User: The target is the ATP-dependent Clp protease adapter protein ClpS from Actinomycetes.

Target sequence: MTAESAPGTRSQAQVLERPQTTRRWCTVVHDDPVNTMSYVTWVFRSYFGFSKAVARARMLEVHTRGRAVVSRGARERMEVDVAAMHSYGLRATLEPLGADGEPGSDPAGAGA

Starting nanobody, numbered sequentially along the chain: EVQLVESGGGVVQPGGSLRLSCAASGFTFRDFWMYWYRQAAGIERELIASINIVGITNYVDSVKGRFTISRDNSENTMYLQMNSLRAEDTGLYYCAATDRTLGPRDRRLYWGQGTLVTVSS

In silico complex, binder last:
Amino acid sequence: MTAESAPGTRSQAQVLERPQTTRRWCTVVHDDPVNTMSYVTWVFRSYFGFSKAVARARMLEVHTRGRAVVSRGARERMEVDVAAMHSYGLRATLEPLGADGEPGSDPAGAGA
Amino acid sequence: EVQLVESGGGVVQPGGSLRLSCAASGFTFRDFWMYWYRQAAGIERELIASINIVGITNYVDSVKGRFTISRDNSENTMYLQMNSLRAEDTGLYYCAATDRTLGPRDRRLYWGQGTLVTVSS
Repeated sequence: MTAESAPGTRSQAQVLERPQTTRRWCTVVHDDPVNTMSYVTWVFRSYFGFSKAVARARMLEVHTRGRAVVSRGARERMEVDVAAMHSYGLRATLEPLGADGEPGSDPAGAGA
Repeated sequence: EVQLVESGGGVVQPGGSLRLSCAASGFTFRDFWMYWYRQAAGIERELIASINIVGITNYVDSVKGRFTISRDNSENTMYLQMNSLRAEDTGLYYCAATDRTLGPRDRRLYWGQGTLVTVSS
């Protein structure tokens, strides 16, 4: 798991001190040789509250594409989601979202 | 309400050890997943260790084998045993927790104030 701590300060009046816009991150679940399709679907429904259809679609992405994004948001929340997936025995990574809103590219707003 | 108070930070030489504690109050401790985050200067906080309600632990690679998270439900306290400390382990260490009896929309991540660990010779 690759993670970085973020300093951040926000207030409604702090335009002058406003930190960089919070970078968006995601939780990516990867295919693994142990867990069944039904188990993965159950984890997605139980932890993320997905409908059966959405959970199955994400599970099928994992099996057919090798990976699927299962949540997006602030870094600290995605780290919790990654740790939860690990506790269920799934392979998961924390990945930054690129300018296109997908993992595996430069972070949105980074410019470099 | 929900309170998390870290302690045990200090100055230590490389190769040394420290044990951090997180005393929790204001909630049913055994129902919470617990976390240690660390923040080095100029870097975003990172999750380094977690422990769930049945004792399953997870660690980031940079601390595996050196750090051990544990919890004592009778004392409402979580611990981080840190061994073989390195200069890059320097930073503020935060306890965090979330109530796993709540659904995803209602989950919050609660934070302590942090305890400073400095590893320098």

Model: Every structure and binding outcome here comes from computation rather than experiment.

User: What's the likely effect of p.Trp33Leu in the binder's CDR1?

Model: A predicted loss in binding. Trp33 rests against Ala84 and Ser87 on a target helix, whereas the leucine mutant has no reliable docked position. Leucine may be too small to replace the broad indole ring.

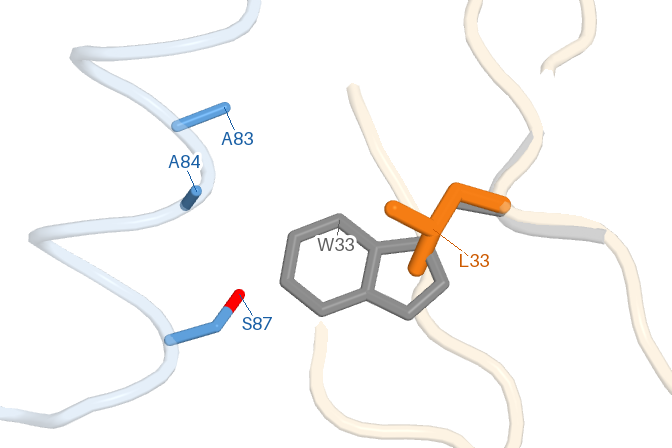
The p.Trp33Leu site, with the old side chain in grey, the new one in orange, and target Ala83, Ala84 and Ser87 in blue. In every panel, a dashed line is a polar contact in that particular model; only those that persist from model to model count as bonds in the text.

User: Is the p.Trp33Phe mutant better, worse, or the same as the baseline?

Model: Worse, by prediction. Phenylalanine keeps an aromatic ring, yet this mutant cannot be placed with confidence either. Aromatic character alone seems insufficient, and the starting design remains the baseline.

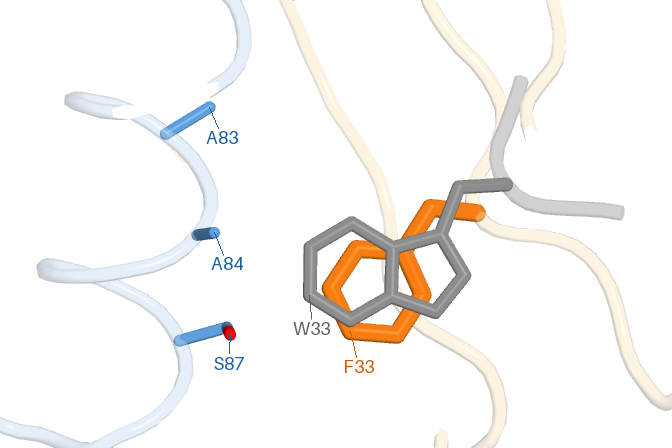
The p.Trp33Phe substitution beside target Ala83, Ala84 and Ser87.

User: How does p.Thr98Ile in CDR3 affect the thermodynamic favourability of binding?

Model: It is predicted to go up. Thr98 has no steady partner, while isoleucine packs against target Val80. The binder shifts and its Trp33 loses contact with target Ala84, but pairing a larger, nonpolar side chain with the valine plausibly outweighs that. This mutant becomes the baseline.

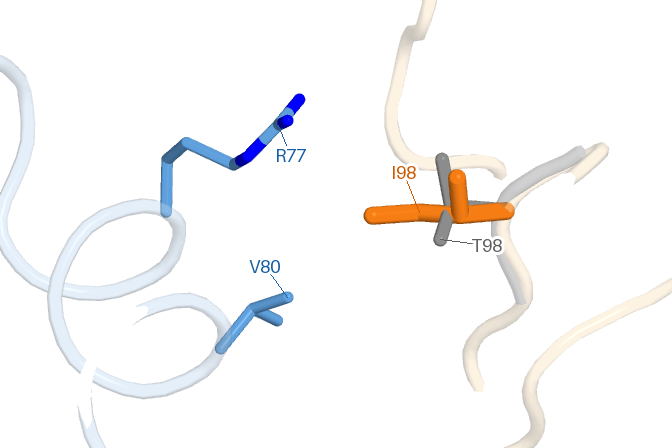
The p.Thr98Ile substitution with target Arg77 and Val80.

User: Do p.Arg30Gly and p.Trp33Phe together make this a better binder?

Model: No, a far worse one in the predictions. In this baseline, binder Arg30 in CDR1 makes no lasting contact and Trp33 lies against target Tyr47. The mutant yields no dependable complex. Phe33 already fares poorly alone, and glycine may loosen the loop, but their shares cannot be separated.

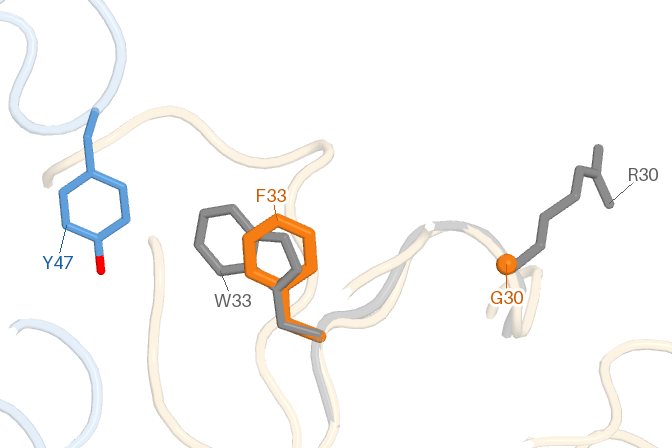
The p.Arg30Gly and p.Trp33Phe substitutions with target Tyr47.

User: What's the likely effect of p.Tyr35Phe in CDR1?

Model: Binding is predicted to weaken. Either ring contacts target Val80, but without the hydroxyl the binder settles differently. Its Trp33 regains target Ala84, while its Asn58 loses a hydrogen bond to target Ser87. The cost may therefore arise indirectly, through the change in position.

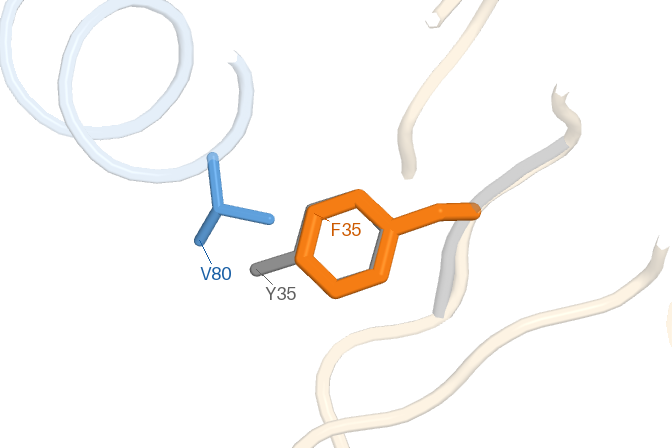
The p.Tyr35Phe substitution beside target Val80.

User: How does p.Ser50Arg in CDR2 compare with the baseline?

Model: Its predicted binding is far worse. Ser50 only grazes target Ala83, and with arginine no convincing binding arrangement emerges. There is probably too little room so near the helix for a long, charged side chain.

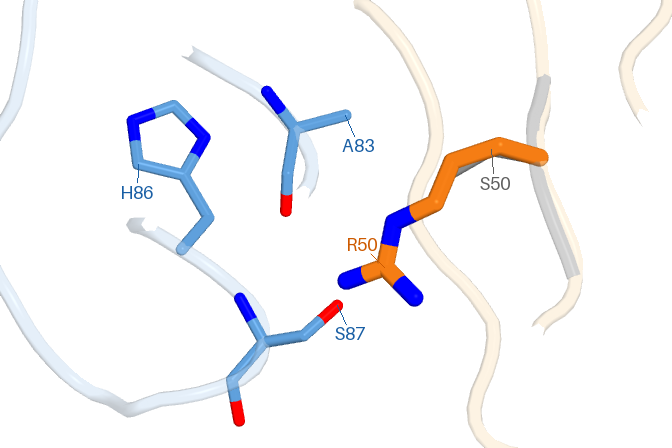
The p.Ser50Arg substitution with target Ala83, His86 and Ser87.

User: How is the favourability of binding affected by p.Arg108Tyr in CDR3?

Model: It is essentially unaffected, as modelled. Arg108 merely brushes target Arg77, and tyrosine finds no steady partner, suggesting a peripheral position. The binder moves and its Leu109 loses contact with target Glu76, at no evident net cost. The baseline keeps Arg108.

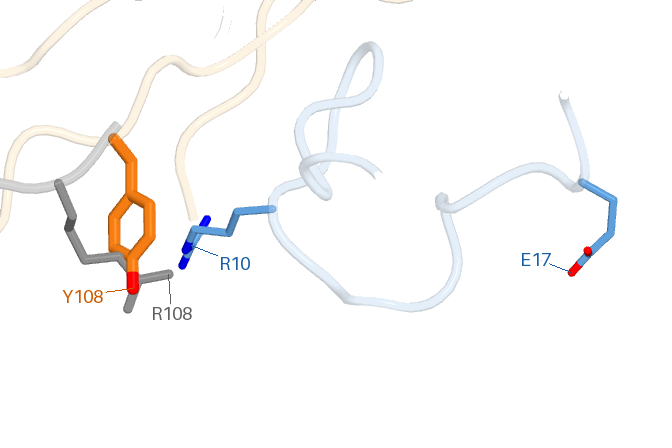
The p.Arg108Tyr substitution with target Arg10 and Glu17.

User: Does p.Arg107Glu in CDR3 make this a better binder?

Model: No, it is expected to be worse. Arg107 hydrogen-bonds to the backbone of target Tyr47, and its own backbone bonds to target Arg77. Glutamate trades these for a salt bridge with Arg77. In the shifted complex, binder Arg100 takes up the Tyr47 backbone and binder Leu109 leaves target Glu76. The new charge pair apparently does not repay the rearrangement.

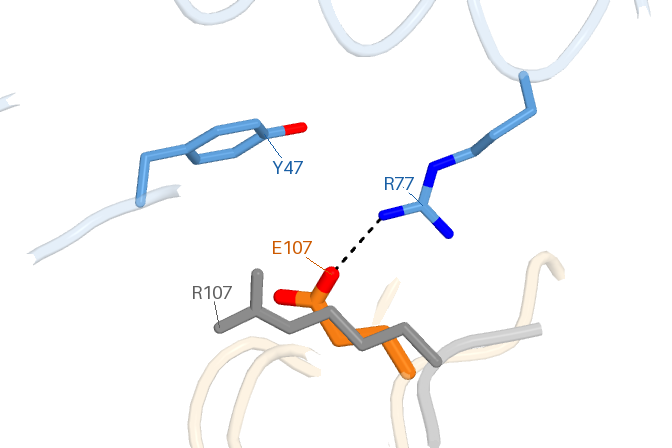
The p.Arg107Glu substitution with target Tyr47 and Arg77.

User: What is p.Trp33Pro likely to do?

Model: It is expected to cause a large loss in binding. The indole that meets target Tyr47 is gone, and the mutant has no trustworthy placement. Proline offers little packing surface and restricts the backbone, so it may also distort CDR1.

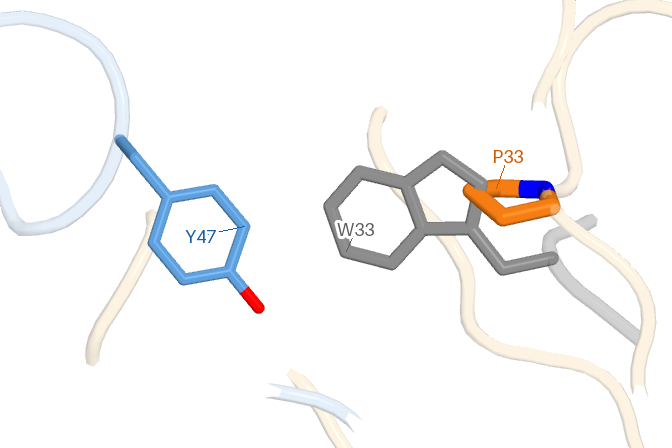
The p.Trp33Pro substitution near target Tyr47.

User: Is p.Tyr35Leu better, worse, or the same as the baseline?

Model: Far worse, by prediction. Tyr35 sits against target Val80, but the leucine mutant fails to dock convincingly. Since phenylalanine preserves that contact at a smaller cost, a flat ring seems to matter beyond simple hydrophobicity.

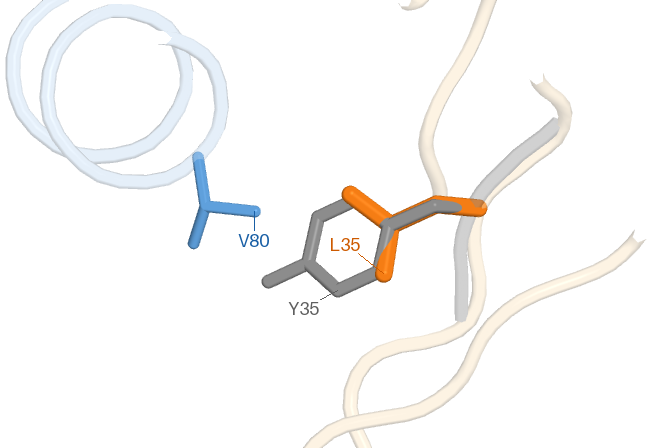
The p.Tyr35Leu substitution beside target Val80.

User: What happens to the favourability of binding with p.Arg100Met in CDR3?

Model: Its computed value rises sharply. Arg100 bonds to target Tyr88 in the starting design but has no stable contact in the current baseline. Methionine packs against target Tyr47, and as the binder adjusts, its Trp33 recovers target Ala84, although framework Glu44 loses its salt bridge to target Arg75. A flexible, nonpolar chain probably suits this aromatic patch better than an unpaired charge. Met100 joins Ile98 in the baseline.

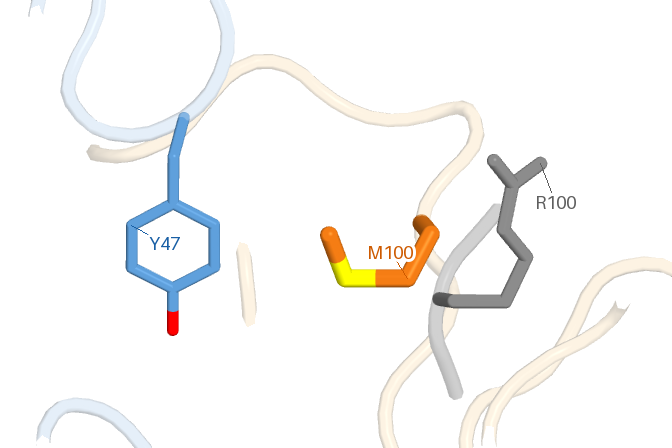
The p.Arg100Met substitution beside target Tyr47.

User: Do p.Ile98Asp and p.Pro104Phe, both in CDR3, improve the binder?

Model: No, predicted binding is far worse. Ile98 packs against target Arg77 and Val80, and Pro104 against target Phe48 and Gly49. In the mutant, Asp98 instead forms a salt bridge with target Arg91 and Phe104 meets target His30. The loop has left its old partners, perhaps because a charge is unwelcome beside Val80 or because proline helps hold its shape. Neither substitution is tested alone.

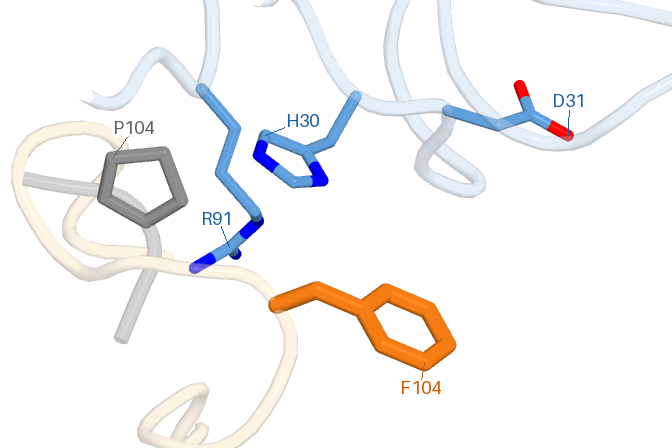
The p.Pro104Phe substitution with target His30, Asp31 and Arg91.

User: What's the likely effect of p.Ile53Asp with p.Val54Glu in CDR2?

Model: A predicted gain in binding. Neither position holds a target contact before or after, so local contacts do not explain it. The binder shifts and its Glu44 regains the salt bridge to target Arg75. Replacing two hydrophobic residues with acids may act through longer-range electrostatics, though neither can be credited separately. Both enter the baseline.

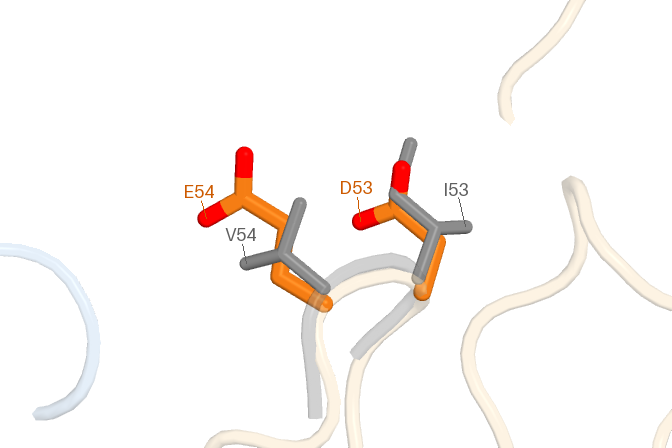
The p.Ile53Asp and p.Val54Glu substitutions, with no target residue near enough to draw.

User: Is p.Arg107Tyr better, worse, or the same as that baseline?

Model: Far worse, as modelled. Tyrosine hydrogen-bonds to target Tyr47 and Arg77 and leans on the latter, but the backbone-mediated bonds of binder Arg107 are lost. That particular geometry may matter more than simply reaching the same residues.

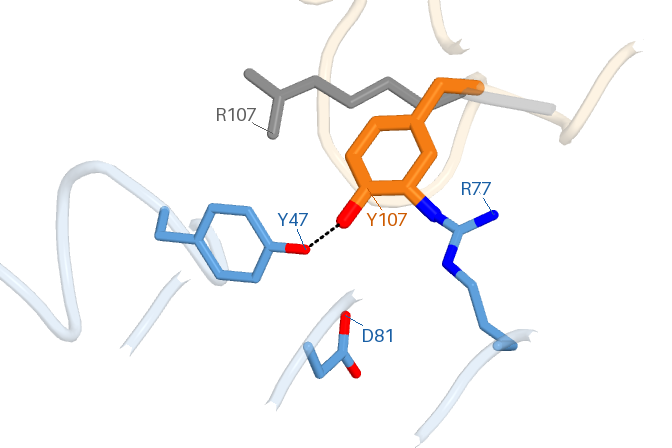
The p.Arg107Tyr substitution with target Tyr47, Arg77 and Asp81.

User: How does p.Tyr35Arg affect the favourability of binding?

Model: It is predicted to fall steeply. The ring that covers target Val80 is removed, and no reliable complex results. Although that helix carries acidic residues, the immediate partner is nonpolar and probably a poor match for arginine.

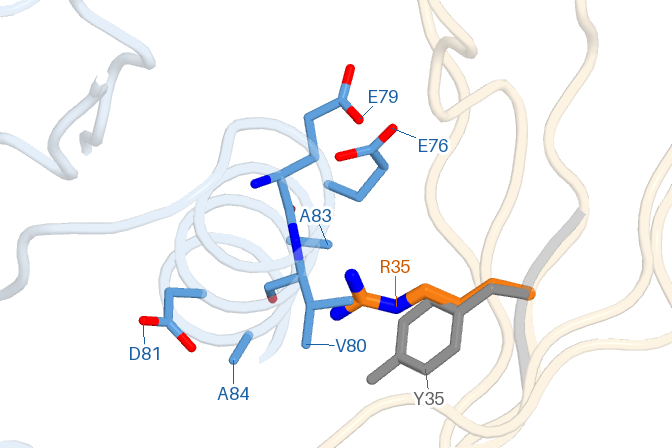
The p.Tyr35Arg substitution with target Glu76, Glu79, Val80 and Asp81.

User: Does p.Arg107Ser make this a better binder?

Model: No, it is expected to be much worse. Serine keeps the backbone bond to target Arg77 and also bonds to it through the side chain, but the link to the target's Tyr47 backbone disappears. Binder Pro104 gains a backbone bond to Arg77 while slipping off target Gly49. Serine appears too short to span the site as arginine does.

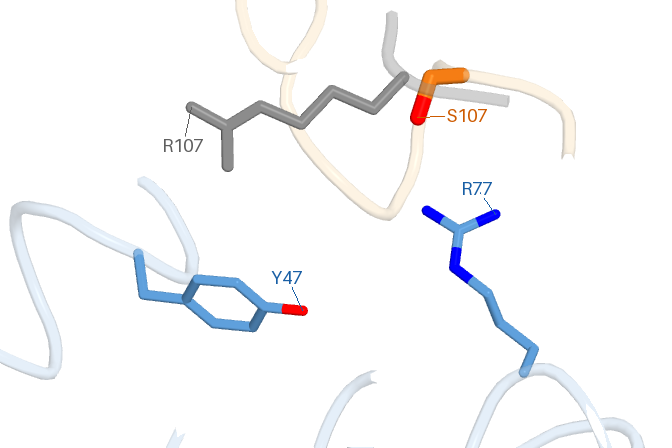
The p.Arg107Ser substitution with target Tyr47 and Arg77.

User: What's the likely effect of combining p.Met100Phe and p.Arg108Tyr?

Model: A loss in binding is expected. Phe100 still meets target Tyr47, and Tyr108 gives up a faint touch on target Arg77. The binder shifts, separating its Trp33 from target Tyr88 and its Pro104 from target Gly49. Because p.Arg108Tyr alone is about neutral on an earlier baseline, the rigid ring at 100 is the likelier cause, though it is not isolated here.

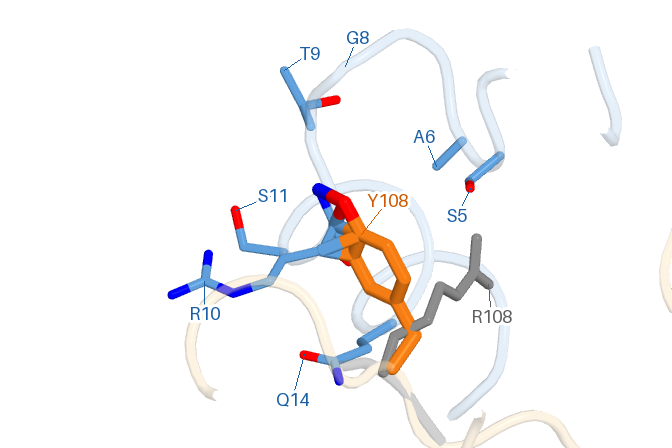
The p.Arg108Tyr substitution with target residues including Thr9, Arg10, Ser11 and Gln14.

User: How does the mutant with p.Trp33Phe and p.Ile98Thr compare with the baseline?

Model: Its predicted binding is far worse. Trp33 spans target Tyr47, Ala84 and Tyr88, whereas phenylalanine scarcely reaches Ala84. Ile98 presses on target Arg77 and Val80, whereas threonine only skims Val80. Binder Asn58 also loses its bond to the backbone of target Ala83. Both smaller side chains probably thin the packing, in line with the earlier single substitutions.

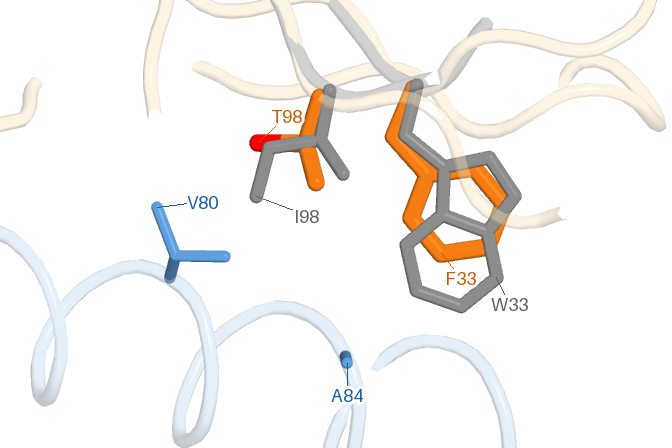
The p.Trp33Phe and p.Ile98Thr substitutions with target Val80 and Ala84.

User: Which design comes out best overall?

Model: The one carrying p.Ile53Asp, p.Val54Glu, p.Thr98Ile and p.Arg100Met. It is predicted to bind far better than the start, and its interface is modelled with confidence.

Its sequence: EVQLVESGGGVVQPGGSLRLSCAASGFTFRDFWMYWYRQAAGIERELIASINDEGITNYVDSVKGRFTISRDNSENTMYLQMNSLRAEDTGLYYCAAIDMTLGPRDRRLYWGQGTLVTVSS

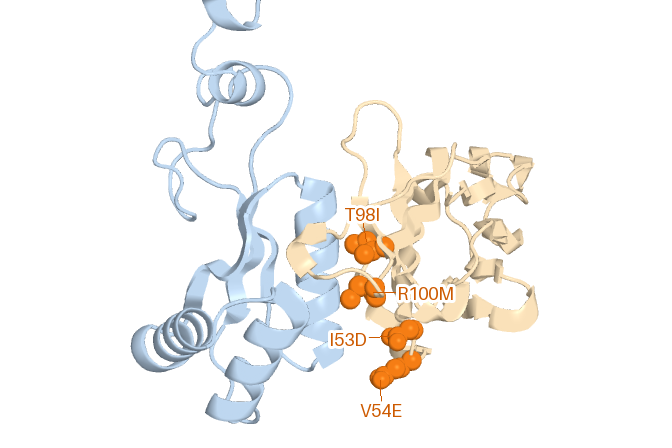
The whole final complex, with the target in pale blue, the binder in pale orange, and side chains that differ from the start as orange spheres.

User: What does this target want from a binder?

Model: The predictions favour close nonpolar packing across a mostly helical surface. Around target Val80, that means the binder's Tyr35 with both ring and hydroxyl, a hydrophobic Ile98, and Leu109. Around target Tyr47, Ala84 and Tyr88, it means the full indole of binder Trp33, with a flexible Met100 also covering Tyr47. Binder Pro104 extends the packing to target Phe48 and Gly49.

Among polar contacts, they favour binder Arg107, which links target Tyr47 and Arg77 and outperforms every replacement tried. Binder Asn58 bonds to target Ala83 and Ser87, while framework Tyr37, Glu44, Arg45, Leu47 and Trp111 engage target Arg75, Glu76 and Glu79, although none of those binder positions is varied. Acids at binder positions 53 and 54 are predicted to help as a pair without direct contact.

The predictions argue against shrinking Trp33, putting leucine or arginine at 35, or crowding position 50 with arginine. They also caution against judging a substitution by a new salt bridge or hydrogen bond alone, since several mutants gain one, lose established contacts and fare worse.